# Side-chain swaps in a minibinder against a Luteibacter phage Gp36 family protein

Target, a phage Gp36 family protein from Luteibacter: MQITAAQLVTRFGAEEIAAIAVPKWLDPLTPDQMSAAANGDDLSQWADAAKLSAQSALSRIETVSGRAATELAYYLRFRAPTADAPVWLPDDTLELARYHLYDAAGNADSTVRLRYQDVIKRLKALMDEDAANGVSEGDKGGAPVVISNPRVFSRNTLRRW

Starting minibinder: HESLEELAIEAAKGLSDEERYEFIKSMNEAAEAMKENGFSKEEVEKFLKKVLRSFIRRRARRQ

All structures and binding effects described here came from computational prediction, not from experiment.

## Glu19Leu/Ser26Gly

Computed binding went down sharply with Glu19Leu/Ser26Gly. In the binder's second helix, Glu19 had formed a salt bridge with target Lys24, while Ser26 had hydrogen-bonded to target Trp25. Neither replacement has a polar side chain, and glycine can loosen a helix. The variant could not be placed reliably, so the starting design remained the parent sequence.

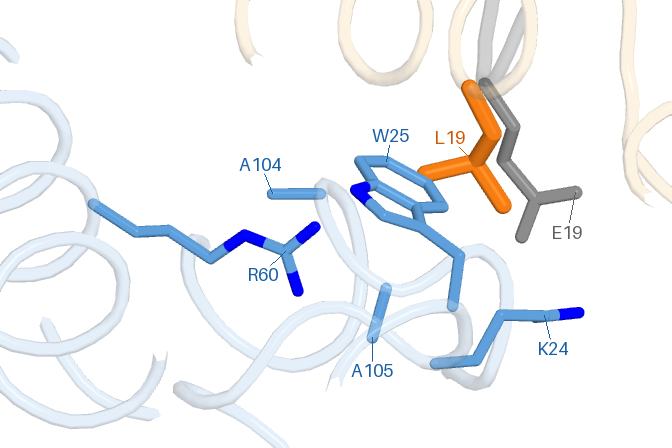
Glu19Leu overlaid on the parent pose near target Lys24 and Trp25, with the old side chain gray, the new one orange and target residues blue. The close-ups each come from a single predicted structure, whose polar contacts are dashed; the description keeps to bonds found in a majority of the models.

## Glu22Arg

Glu22Arg was predicted to be highly damaging. Binder Glu22 had rested against target Trp25 and paired with target Arg60. Reversing its charge plausibly turned attraction into repulsion, although no dependable pose emerged to show this.

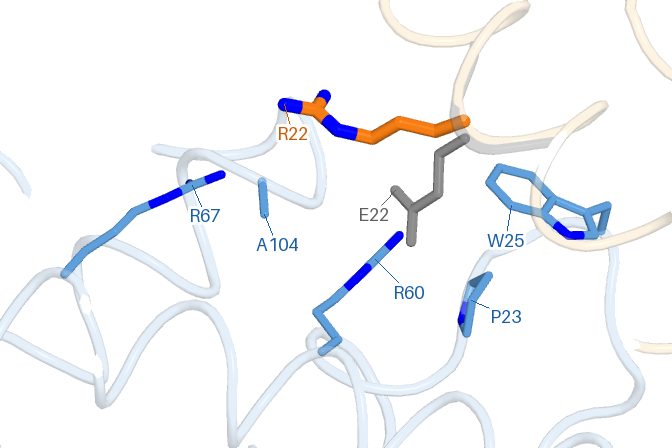
Glu22Arg overlaid on the parent pose near target Trp25 and Arg60.

## Glu19Met/Arg58Leu

The Glu19Met/Arg58Leu variant underperformed badly in silico. Arg58, in the binder's third helix, had hydrogen-bonded to the backbone of target Lys24 and Leu26, paired with Asp27 and touched Pro28. Leucine cannot make those polar links, nor can methionine replace the salt bridge from binder Glu19. The binding mode became uncertain.

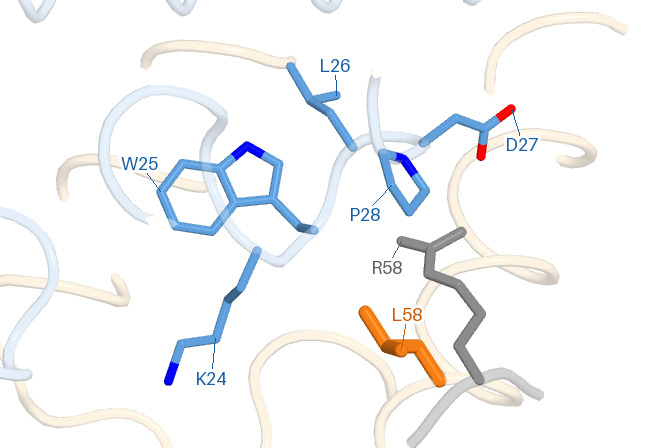
Arg58Leu overlaid on the parent pose beside the target loop from Lys24 to Pro28.

## Phe23Leu/Ser26Lys/Phe55Trp

Phe23Leu/Ser26Lys/Phe55Trp was predicted to diminish binding greatly. All three original binder residues had lain against target Trp25, with Phe55 also meeting target Lys24. Removing one ring, enlarging another and lengthening the serine probably spoiled the fit around the tryptophan, but no trustworthy pose was found.

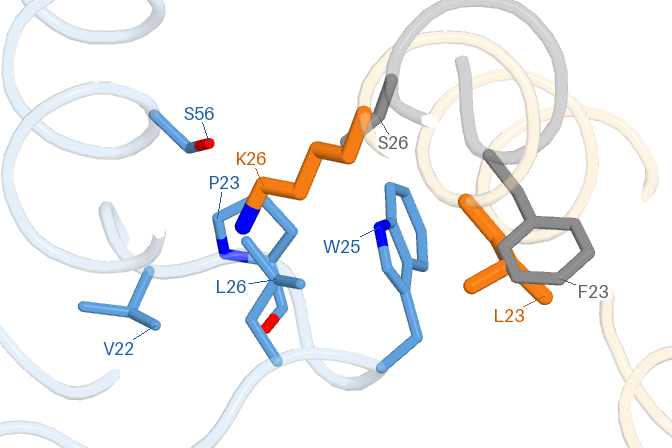
Ser26Lys and Phe23Leu overlaid on the parent pose near target Pro23, Trp25 and Leu26.

## Gly14Trp/Phe23Trp/Ser54Lys

With Gly14Trp/Phe23Trp/Ser54Lys, computed binding fell steeply and the binder had no settled position. Its Gly14 had occupied a loop without steady target contact, Phe23 had touched target Trp25, and Ser54 had hydrogen-bonded to target Asp27. Added bulk may have disturbed either the fold or the interface.

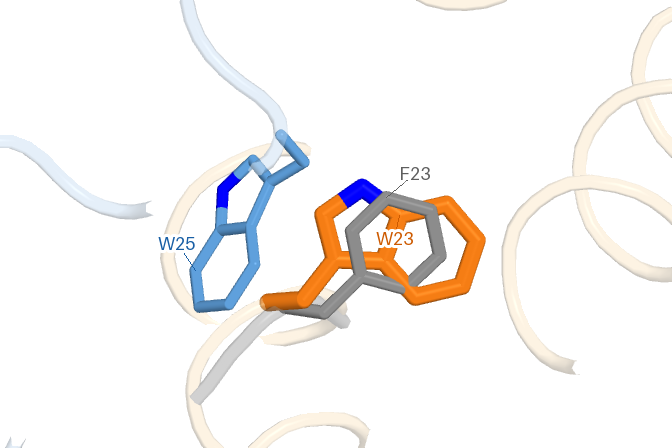
Phe23Trp overlaid on the parent pose next to target Trp25.

## Glu22Thr

The single swap Glu22Thr proved very damaging in the prediction. Threonine still touched target Trp25 but lacked the salt bridge to target Arg60. The binder shifted, and its Ala30 left target Leu52. Together with the arginine result, this suggested that the acid helped anchor the starting pose.

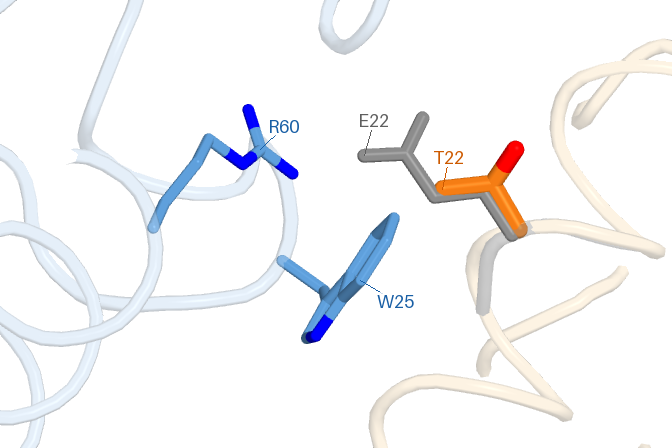
Glu22Thr near target Trp25 and Arg60, with the parent binder overlaid on the new pose.

## Glu18Arg/Ala33Ile

Glu18Arg/Ala33Ile was predicted to boost binding. Neither position in the binder's second helix had made steady contact before. Arg18 now formed a salt bridge and a backbone hydrogen bond with target Asp103, while Ile33 nestled against target Leu52, Gln55 and Ser56. Complementary charge and added nonpolar surface may both have helped.

The pose also moved. Binder Met27 and Ala30 reached target Trp25, and binder Ser26 met Pro23. Binder Leu15 and Glu19 released target Lys24, and Glu22 left Trp25. This variant became the parent sequence.

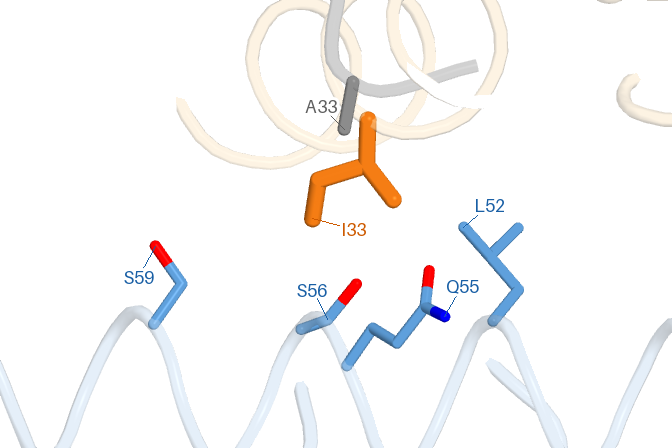
Ala33Ile near target Leu52, Gln55 and Ser56, with the parent binder overlaid on the new pose.

## Val51Pro

Val51Pro outperformed the parent sequence in silico and was carried forward. Like valine, proline lay against target Trp25 and Leu26. Elsewhere, binder Glu22 gained contact with target Ala104, and binder Arg58 lost its salt bridge to Asp27. Proline usually strains a helix, and here it may have reshaped the third helix usefully, but the contacts did not clearly explain the gain.

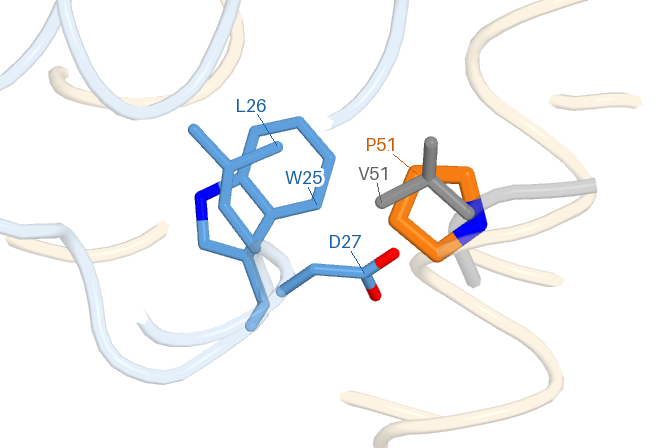
Val51Pro beside target Trp25, Leu26 and Asp27.

## Ile33His

Computed binding dropped a long way with Ile33His. Histidine hydrogen-bonded to target Gln55 but gave up isoleucine's contacts with Leu52 and Ser56. Binder Met34 also left target Leu52, and binder Asn37 lost its hydrogen bond to Gln55. Although binder Glu19 regained target Lys24, a flat, polar ring apparently suited this helical surface poorly.

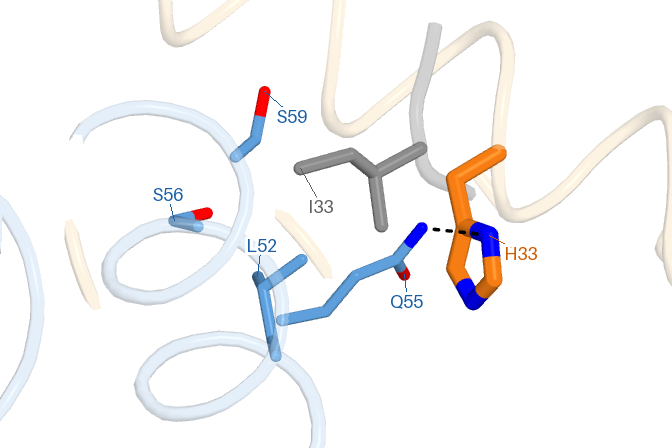
Ile33His facing target Leu52, Gln55 and Ser56.

## Phe23Ile/Met34Glu/Arg58Tyr

Phe23Ile/Met34Glu/Arg58Tyr was predicted to be severely damaging, and its placement was unreliable. The swaps removed a ring beside target Trp25, put an acid where methionine had covered target Leu52, and replaced the arginine that bonded to the backbone of target Lys24. Any of these could have contributed.

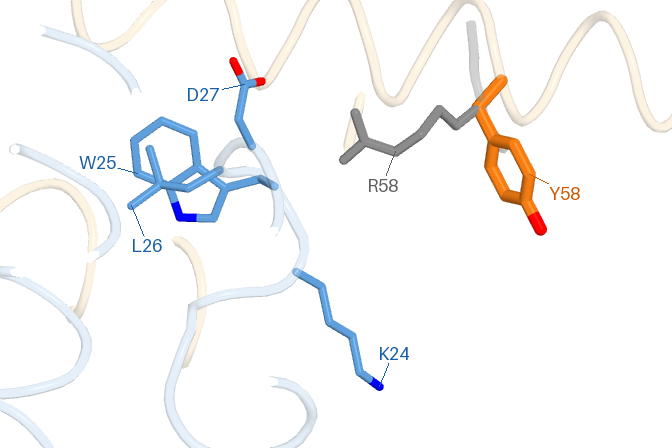
Arg58Tyr overlaid on the parent pose beside the target loop from Lys24 to Asp27.

## Ser26Ile/Met27Glu/Ala30Tyr

Ser26Ile/Met27Glu/Ala30Tyr greatly underperformed the parent sequence in silico. All three binder positions had contacted target Trp25, with Ala30 also touching Leu52. No credible complex was obtained, perhaps because isoleucine removed a hydrogen bond, glutamate brought charge to a nonpolar patch, or tyrosine overfilled a tight space.

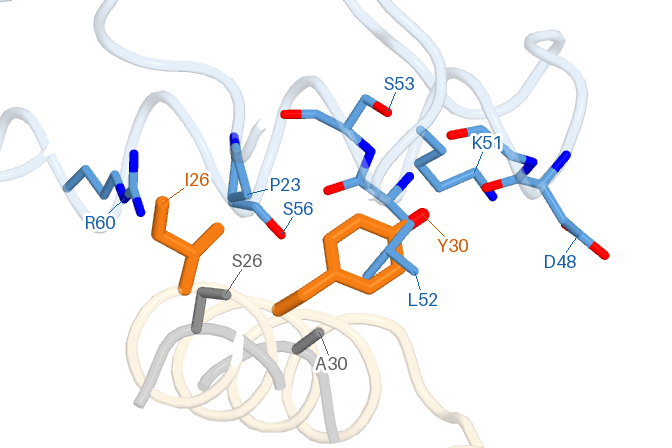
Ala30Tyr and Ser26Ile overlaid on the parent pose near target Pro23, Leu52 and Ser56.

## Glu22Leu/Phe23Val/Pro51Thr

For Glu22Leu/Phe23Val/Pro51Thr, the model predicted much diminished binding. Leu22 only grazed target Ala104 and its neighbors, and Val23 scarcely reached target Trp25. Thr51 kept proline's contacts with target Trp25 and Leu26, but binder Arg58 lost its bond to the Lys24 backbone. Looser packing was a likely cause, though no single swap could be blamed.

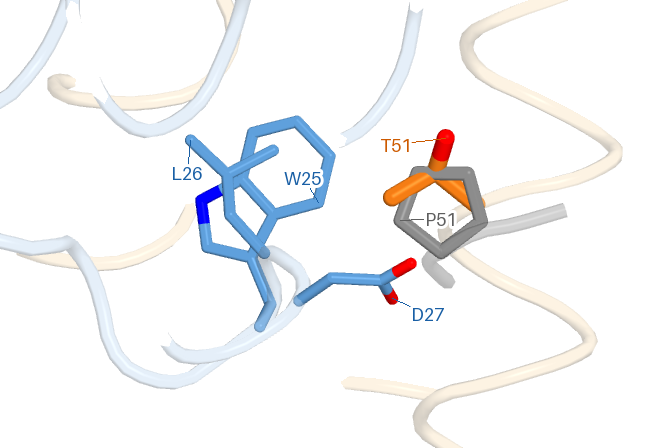
Pro51Thr beside target Trp25, Leu26 and Asp27.

## Ile33Val

Ile33Val sent computed binding down sharply. Shorter by just one carbon, valine touched target Gln55 but no longer Leu52 or Ser56. Binder Ala30 lost target Leu52 and Asn37 lost its bond to Gln55, while Arg58 recovered target Asp27. Nonpolar character alone seemed insufficient here without isoleucine's reach.

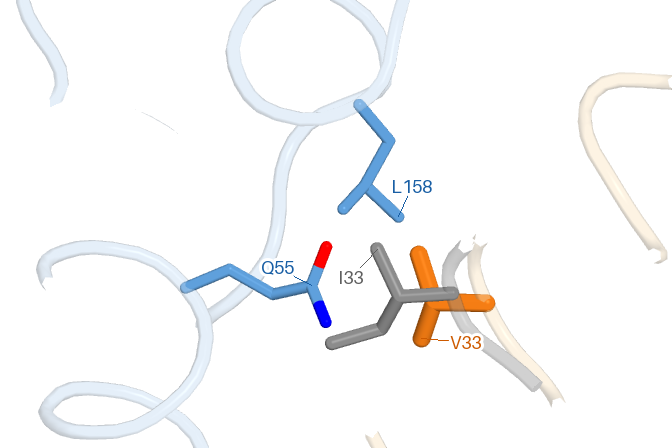
Ile33Val near target Gln55 and Leu158, with the parent binder overlaid on the new pose.

## Phe47Ile

Phe47Ile was predicted to diminish binding. In the binder's third helix, phenylalanine had spanned target Asp48, Ala49 and Leu52, whereas isoleucine met only Asp48. Binder Ile33 also slipped off target Leu52 and Glu22 off Ala104, although Arg58 gained polar links to Leu26 and Asp27. The broad ring probably helped seat the binder on the target helix.

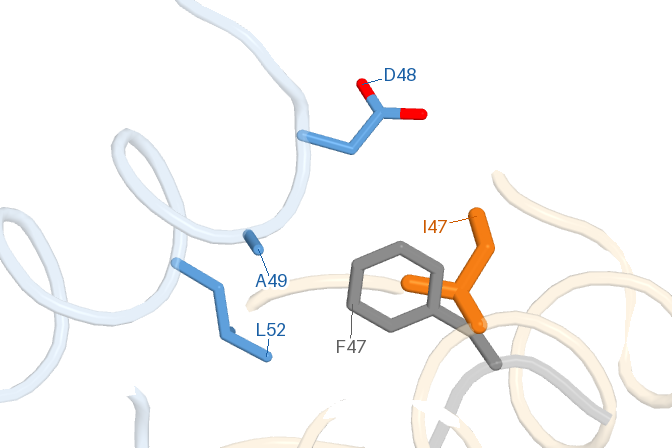
Phe47Ile facing target Asp48, Ala49 and Leu52.

## Glu19Gln/Glu29Asp/Arg59Lys

Glu19Gln/Glu29Asp/Arg59Lys was predicted to be advantageous and became the new parent sequence. None of these binder positions had held steady target contact, and afterwards only Asp29 brushed target Ser59. The swaps removed a negative charge and altered side-chain length, but the contacts offered no clear reason for the improvement.

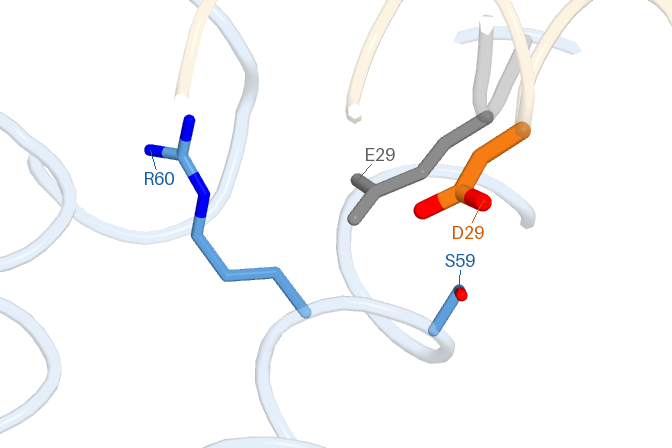
Glu29Asp near target Ser59 and Arg60.

## Phe39Met/Leu48Val

Computed binding went down with Phe39Met/Leu48Val. Phe39, in a binder loop, had lightly touched target Asp48, and methionine made no lasting contact. Binder Val48 still met target Trp25, as leucine had. The smaller side chains may have packed less snugly, either against the target or within the binder.

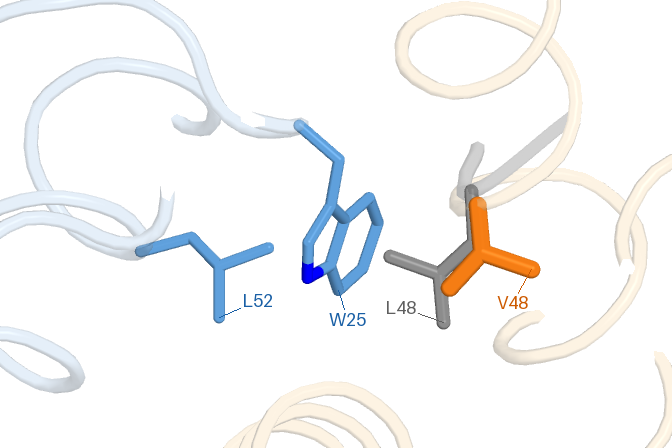
Leu48Val near target Trp25 and Leu52.

## Phe39Tyr

Phe39Tyr was predicted to be tolerated, with binding essentially unchanged. Tyrosine turned a glancing contact with target Asp48 into a hydrogen bond. Such a bond at the interface edge competes with water, which may explain the lack of benefit. The swap was not kept.

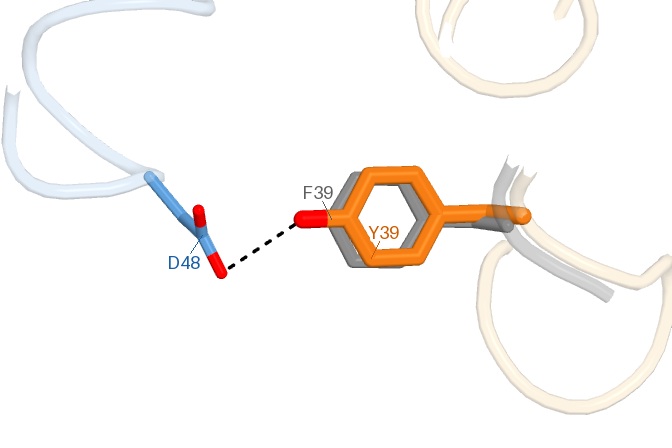
Phe39Tyr next to target Asp48.

## What the predictions favor

The best design combined Glu18Arg, Glu19Gln, Glu29Asp, Ala33Ile, Val51Pro and Arg59Lys. It far outperformed the starting design in silico, with a confidently modelled interface.

Final minibinder: HESLEELAIEAAKGLSDRQRYEFIKSMNDAAEIMKENGFSKEEVEKFLKKPLRSFIRRKARRQ

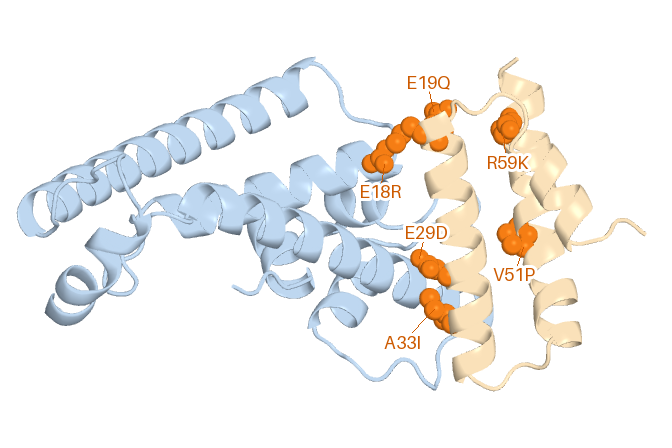
The final complex, with the target pale blue, the binder pale orange and side chains that differ from the start shown as orange spheres.

The predictions favored a largely nonpolar cradle for target Trp25, built from binder Phe23, Met27, Ala30, Leu48, Pro51, Leu52 and Phe55, with Ser26 supplying a hydrogen bond. Of these, only position 51 was tested alone, and proline was preferred to valine. Against the target helix bearing Leu52 and Gln55, the model preferred isoleucine at binder position 33 and an aromatic ring at 47, supported by Met34 and a hydrogen bond from Asn37.

Polar anchors flanked this core. Binder Arg18 paired with target Asp103, despite lying near the like-charged target Arg67, and binder Arg58 bonded to the backbone of target Lys24. Binder Glu22, which finally rested against target Ala104, was never replaced without a predicted loss.

The predictions argued against trimming binder Ile33 or Phe47, and against combined swaps that shrank, enlarged or charged the side chains around target Trp25. They also gave little reason to chase extra hydrogen bonds, since one added at the edge brought no gain and one bought at the cost of packing came with a large loss.